Editing an antibody interface against isoleucine--tRNA ligase

Isoleucine--tRNA ligase attaches isoleucine to its transfer RNA. The target here was a segment of the enzyme from a Lachnospiraceae bacterium, and its site comprised helical surfaces and a neighbouring strand.

Target sequence: MSREDLLIESAQMEGYVSENDNGITVVLDTNLSEELLEEGFVREIISKVQTMRKEAGFEVMDKIEITYEGTEKAETVFAANAGTIGDETLALSVKKTAPAGYVKEWKINGENVTLGVERV

Starting antibody Fv: VH: EVQLVESGPALVKPTQTLTLTCSFSGFSLSKSGPKVSWIRQPPGKALEWLALILDGKGTDYITYSSSLKTRLTISKDTSKSQVVLTMTNMDPVDTATYYCARLYYRFPSNYFYLPLWGRGTLVTVSS VL: QPVLTQPPSASGTPGQRVTISCSGSSSNIGSYGVSWYQQVPGTAPKLLIYGNSNRPSGVPDRFSGSKSATSASLAISGLQSEDEADYYCAAWDSSLSSGTVFGGGTKLTVL

In silico complex, binder last:
Amino acid sequence: MSREDLLIESAQMEGYVSENDNGITVVLDTNLSEELLEEGFVREIISKVQTMRKEAGFEVMDKIEITYEGTEKAETVFAANAGTIGDETLALSVKKTAPAGYVKEWKINGENVTLGVERV
Amino acid sequence: EVQLVESGPALVKPTQTLTLTCSFSGFSLSKSGPKVSWIRQPPGKALEWLALILDGKGTDYITYSSSLKTRLTISKDTSKSQVVLTMTNMDPVDTATYYCARLYYRFPSNYFYLPLWGRGTLVTVSS
Amino acid sequence: QPVLTQPPSASGTPGQRVTISCSGSSSNIGSYGVSWYQQVPGTAPKLLIYGNSNRPSGVPDRFSGSKSATSASLAISGLQSEDEADYYCAAWDSSLSSGTVFGGGTKLTVL
């Protein structure tokens, strides 16, 4: 997850500079915490999709289509991070629609998510 | 430095189609993609949200103001780091300053907010 | 009519505390929280508060925000003449088209 690692490093660098200023340090620490929690959720999504690729018998370099449904929070994270999720899982599309292909239900950080992966 | 800049015509005649461009710099489309809202403000009046695009994979997530939906189209041009809004059938009541702004979302708090705005571009609709 | 309701005007004298209310619903403030924007005439809006009560860097701590159920409040303590501006609340709304909704704005006058 090199892109997600870059985002974490950028936030940490910004927080490091801000630790020299009282008020700014407090705000940046709060932002880093929430950003890490969101990234953690995205990492779990990517991990679940990679698991589903293996369970479905896909080859390592196969392209897929991802379909999802879930709680409003889960669907918002998918919508806001669709590019990253797609890039890290070799997905040509990440769509909010009835899950299709190899389908599995998950619970990620208390959010119910149903995923579908389909080899292209 | 992250920046947003609106561009488009200052004057549009009634019935014409308005095309506005939001150009952004300081962040890469390949890293986070566009998360851009359009907002307008008629002179002396309140802010009015128009549309949102979130860059997707295979398809983008797009929403429009329900009252203006039939007149609006939002799209992206990733090669130019731009988001484009078109609004058809312009009328003098559409005279406003048009802003683009970056939408930010925070998980797990589920907050949406607009920390970064362009300077706005005034569009006058007059015969 | 704006989905979020604000008083059209507010006023105070330097040093006073002024509050500006914002009334919404469960489909917006109740679910997604509120953000507040300051607009000095002739300029773009500037974020003052996000997530009900968080101040971005560079916003003085005399600006504070709060939320109760589906309503929100912006408070300005130690009012200064440069605080004279328009103030907008905003929230995500999921009821019709899933987008941002704004209040009608409050013109704050410093007497």

The site included a helical face bearing E34, L37, E38 and F41, another running from E72 to A80, and the strand S93 to K95. Binder residues are marked HC (heavy chain) or LC (light chain), and all others belong to the target. Numbering is sequential along each chain. All structures and outcomes were computed, and no affinity was measured.

The first step combined HC G58V/F107R with LC Y32M/R55Y. HC F107, in CDR-H3, had nestled among target L37, E38, F41, K73 and V77, while HC G58 grazed L92 and S93. LC Y32 had hydrogen-bonded to E72, and LC R55 had no lasting contact. The result was a large predicted loss, with no reliable binding geometry. Placing a charge against a partly hydrophobic patch was one plausible cause.

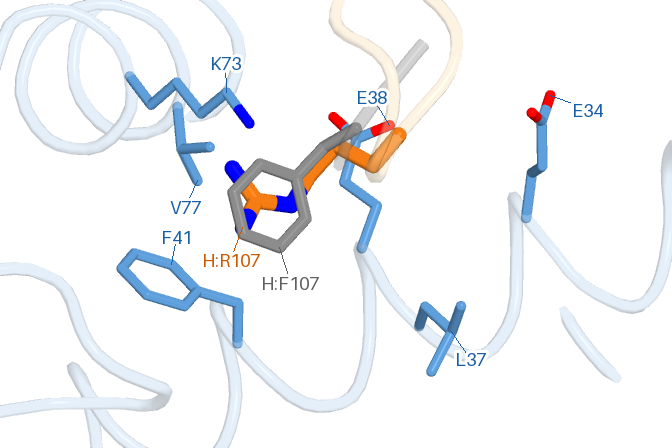
HC F107R overlaid on the earlier pose near L37, F41 and V77, with the old side chain gray, the new one orange and target residues blue. Each close-up shows one of several predicted models, with close polar atoms joined by dashes; the description keeps to bonds found in a majority of the models.

HC F107I/P108N and LC Y50F followed. Beside HC F107, HC P108 had rested on target L37 and made a backbone hydrogen bond to K73, and LC Y50 had hydrogen-bonded to N31. This variant was expected to be a much weaker binder than the running best, and could not be placed with confidence. Isoleucine kept the hydrophobic character but may have filled the space less well than a flat ring.

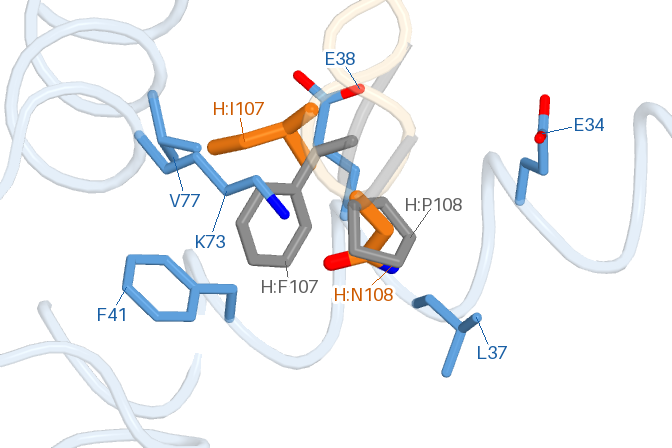
HC F107I/P108N overlaid on the earlier pose near L37, F41 and K73.

In HC L54A/T59S/P108M, the proline was changed along with two CDR-H2 residues that had leaned on target A79 and K95, respectively. Predicted binding was far weaker, and the pose was uncertain. Shortening both CDR-H2 side chains probably sacrificed packing, while methionine may have crowded the CDR-H3 tip.

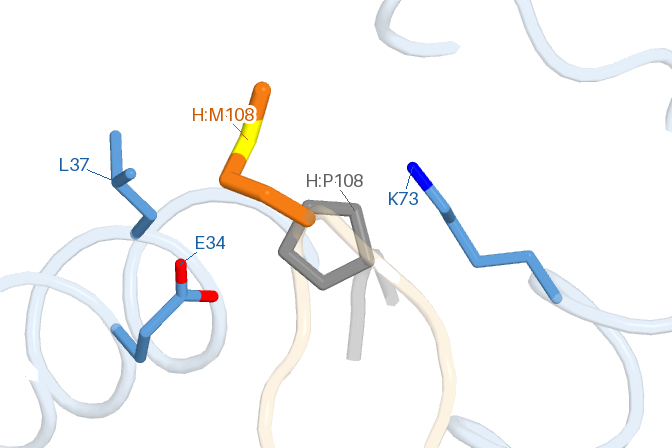
HC P108M with target E34, L37 and K73.

The next step joined HC K57L/F107M to LC R55M. HC K57 had lain along target G86, A91, S93 and V94, forming a salt bridge with D87 and a backbone hydrogen bond with V94. HC F107 had occupied its patch between the helices, and LC R55 had no steady partner. The set was predicted to be very harmful, leaving no dependable pose. Leucine cannot form a salt bridge, although the simultaneous loss of the ring could equally have been responsible.

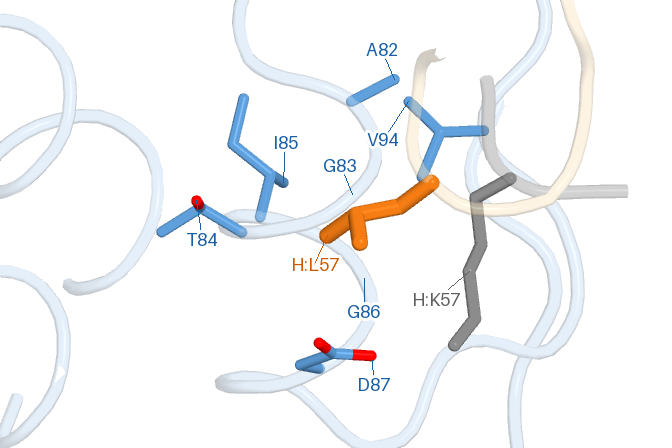
HC K57L overlaid on the earlier pose near G86, D87 and V94.

HC S30G/Y105A/P108Q/F112W altered two aromatics that had packed against target T76, the proline beside L37, and a serine without stable contacts. It was predicted to destabilize the complex greatly, and no clear arrangement emerged. Removing one ring and enlarging the other may have spoiled the fit around T76.

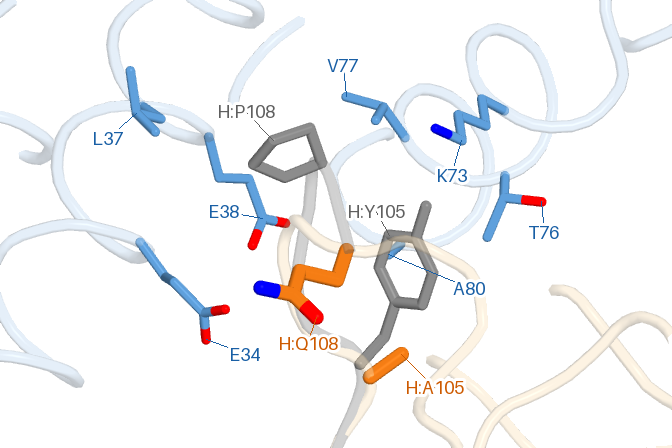
HC Y105A/P108Q overlaid on the earlier pose near L37, K73 and T76.

HC S30T/G56S/Y104R addressed the margins: HC G56 had brushed target A82, HC Y104 had brushed E35, and HC S30 had no regular partner. A predicted loss followed, smaller than the preceding ones but again without a trustworthy pose. The few original contacts did not explain it.

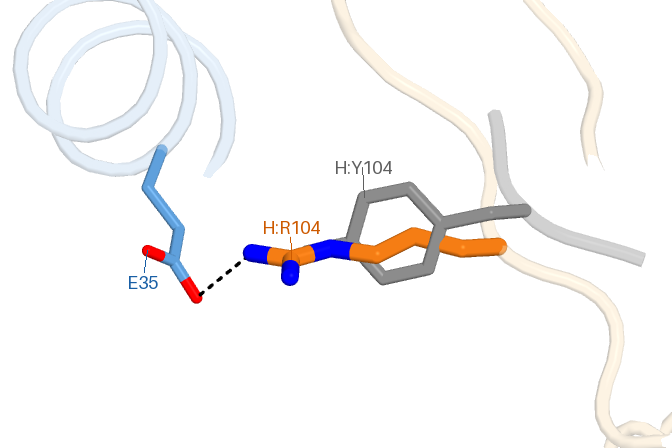
HC Y104R with target E35.

HC R106F/P108A/L114A was then paired with LC Y50S. HC R106 had packed against target N31, E34 and E35 and hydrogen-bonded to the N31 backbone. HC P108 had contacted L37 and K73, LC Y50 had bonded to N31, and HC L114 had no steady contact. This combination was predicted to be helpful and became the running best. The pose shifted: HC F106 lay against E34, HC A108 made a backbone hydrogen bond to E34, and the unedited HC Y105 gained packing on E38, V77 and A80. The bonds to N31 disappeared, as did one from HC S109 to E34, and neither HC A114 nor LC S50 engaged the target. Unlike proline, alanine has a backbone NH to donate, and its small size may have helped the loop settle against the helices. No single edit could be credited.

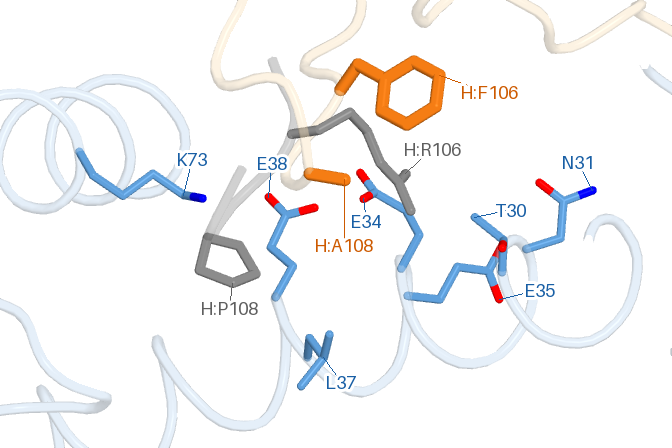
HC R106F/P108A with target N31, E34, E35, L37 and K73.

On this background came HC Y104G and LC S50Y/G99A, which restored the original LC tyrosine. None of the three outgoing residues had a persistent target contact. Predicted binding was stronger, and these edits were carried forward in the running best. The new residues made no steady contacts either, so the interface offered no direct explanation, though altered loop shape was a possibility.

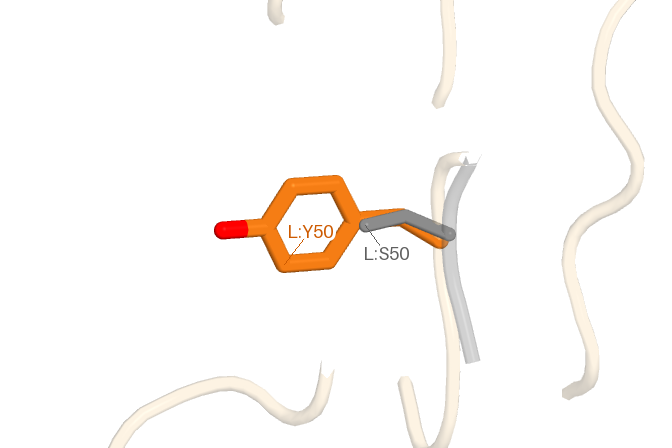
LC S50Y, with no target residue near enough to be drawn.

HC K57G/Y105F/F107Y changed the lysine paired with target D87, the tyrosine now covering E38, T76 and A80, and the phenylalanine between the helices, whose backbone now bonded to K73. The variant was expected to be a far weaker binder, and its placement was unresolved. Both rings survived, but glycine removed the salt bridge and side-chain packing, and an added hydroxyl may have suited the hydrophobic patch poorly.

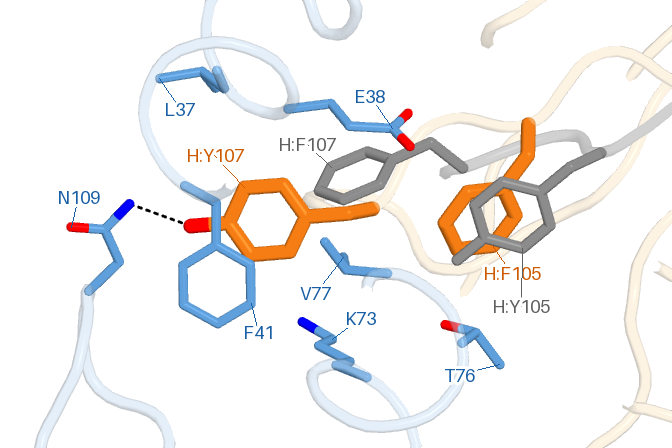
HC Y105F/F107Y with target L37, E38, F41, T76 and V77.

HC K35R/G58I/A108I enlarged three residues with hydrogen bonds involving backbone atoms. HC K35 had bonded to the backbone of target A80, HC G58 backbone to backbone with L92, and HC A108 through its own backbone to E34. A large loss was predicted, without a credible pose. Such bonds require close approach, which branched side chains could have obstructed. The accompanying losses with asparagine, methionine and glutamine at HC 108 were likewise consistent with limited room.

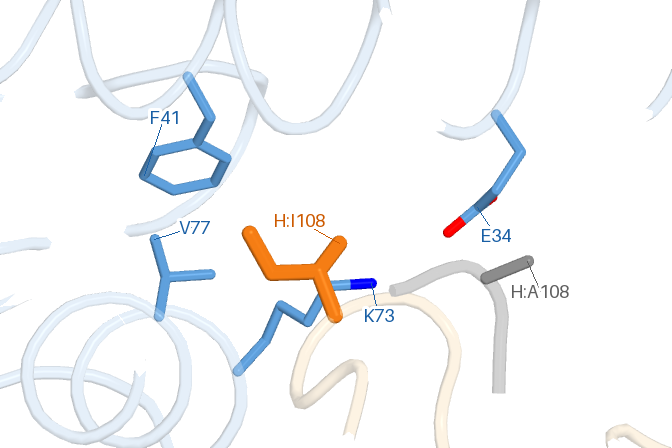
HC A108I overlaid on the earlier pose near E34, F41, K73 and V77.

HC D55L/G58D/T59N was confined to CDR-H2, where the old residues had skimmed target A79, bonded to L92 and packed against K95, respectively. It was predicted to destabilize the complex severely. In the shifted pose, HC N59 retained K95 and gained a hydrogen bond to the V94 backbone, but HC D58 only grazed L92 and S93, and HC L55 had no stable contact. HC K57 picked up G83 while losing S93 and its backbone bond to V94, and HC K35 lost its bond to A80. The loop seemed to have slipped out of alignment with the strand, perhaps because it needed the compactness and flexibility of glycine.

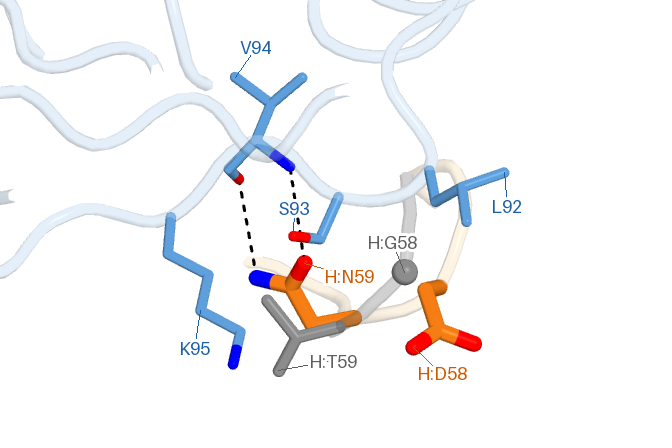
HC G58D/T59N with target L92, S93, V94 and K95.

HC L54Q/K57H/G58N with LC Y32Q replaced the residues contacting target A79, D87, L92 and E72, respectively. These edits were predicted to be highly harmful, and no convincing pose was found. Histidine is shorter than lysine and mostly uncharged, making it a probable poor partner for D87, while the glycine beside the strand was again lost.

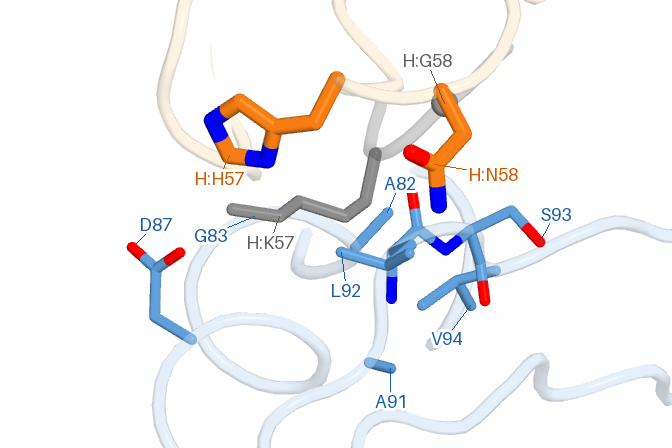
HC K57H/G58N overlaid on the earlier pose near D87, L92 and V94.

Another step combined HC G58Y/Y105M/F107R with LC Y32N, changing the glycine bonded to target L92, both CDR-H3 rings on the helices around V77, and the tyrosine on E72. Predicted binding was much weaker, with the geometry left in doubt. Removing three aromatic surfaces while adding bulk beside the strand could have disturbed both parts of the interface.

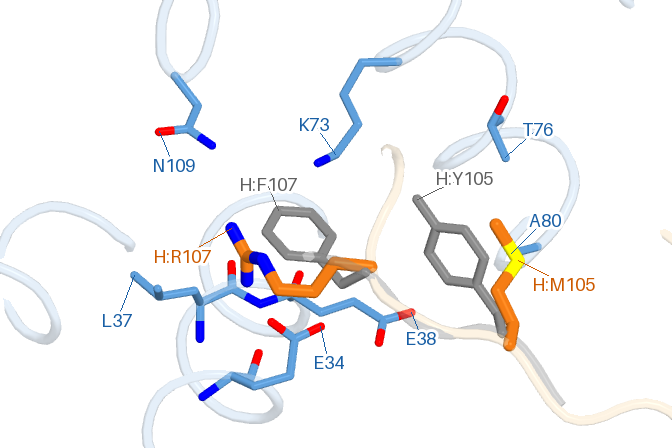
HC Y105M/F107R overlaid on the earlier pose near L37, E38, T76 and A80.

HC S30A/K57R/T59S/F107L made chemically conservative edits to a serine without steady contacts, the partners of target D87 and K95, and the ring against L37 and F41. The outcome was a large predicted loss and an ill-defined complex. Arginine preserved charge and leucine preserved hydrophobicity, which suggested that shape also mattered at one or more of these positions.

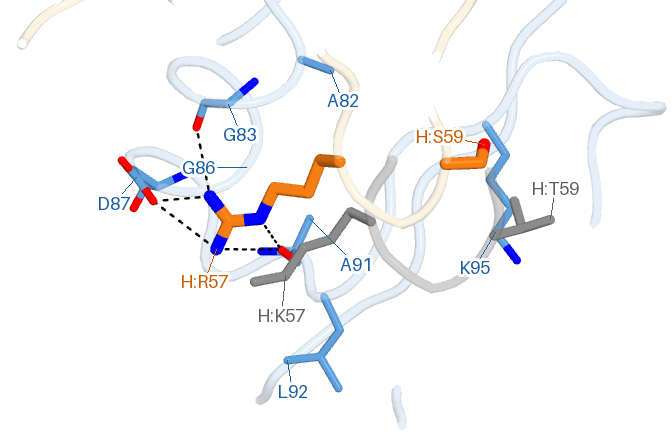
HC K57R/T59S with target G86, D87, A91 and K95.

HC Y105H/F106I/F107M replaced consecutive aromatics that had together covered target E34, L37, E38, F41, K73, T76, V77 and A80. The design was expected to be a much weaker binder and yielded no reliable pose. A smaller polar ring and two aliphatic side chains probably could not reproduce that broad packing.

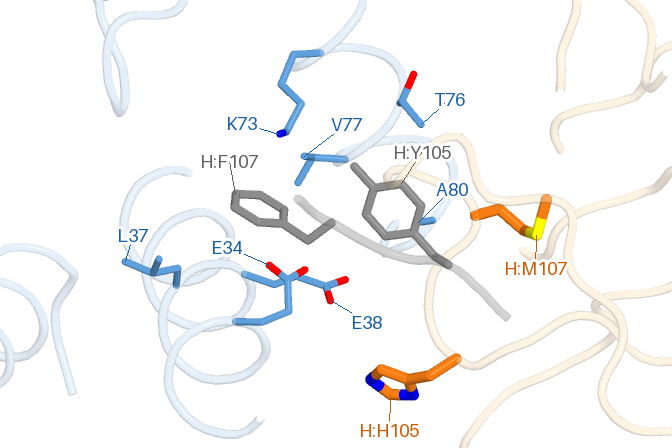
HC Y105H/F107M overlaid on the earlier pose near L37, E38, T76 and V77.

In HC Y61E/Y105K/F112L, the first residue had rested on target A79, while the other two had shared T76 and A80, with HC Y105 also reaching E38. The set was predicted to be very harmful, and the binder's position was uncertain. Charged side chains were probably ill suited to covering small, uncharged residues, despite the nearby E38.

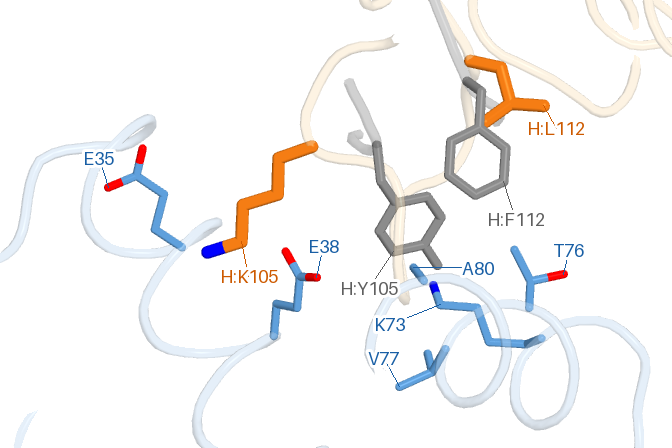
HC Y105K/F112L overlaid on the earlier pose near E38, T76 and A80.

The best design overall came from the eighth step and differed from the start by HC Y104G/R106F/P108A/L114A and LC G99A. Its modelled interface was confident, and its predicted binding was much stronger than that of the starting antibody.

Final sequence: VH: EVQLVESGPALVKPTQTLTLTCSFSGFSLSKSGPKVSWIRQPPGKALEWLALILDGKGTDYITYSSSLKTRLTISKDTSKSQVVLTMTNMDPVDTATYYCARLGYFFASNYFYAPLWGRGTLVTVSS VL: QPVLTQPPSASGTPGQRVTISCSGSSSNIGSYGVSWYQQVPGTAPKLLIYGNSNRPSGVPDRFSGSKSATSASLAISGLQSEDEADYYCAAWDSSLSSATVFGGGTKLTVL

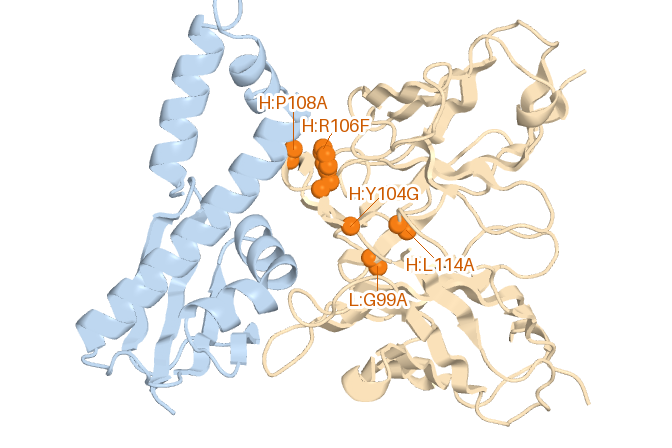
The final complex, with the target pale blue, the binder pale orange and side chains differing from the start as orange spheres.

For this target, the predictions favored aromatic packing on the helices: phenylalanine at HC 107 against L37, F41 and V77, HC Y105 and HC F112 over T76 and A80, HC F106 on E34, and a small residue at HC 108 whose backbone could bond to E34. At the strand, they favored lysine at HC 57 for D87, glycine at HC 58 for close backbone pairing, and HC T59 against K95. HC L54 and HC Y61 on A79, HC K35 at the A80 backbone and LC Y32 at E72 provided further support, whereas hydrogen bonds to N31 appeared dispensable. The predictions disfavored bulk at HC 58 or HC 108, new charges on the uncharged patches, and even conservative replacement of HC K57 or HC F107. Because every step combined several edits, these preferences remained inferences from groups of changes.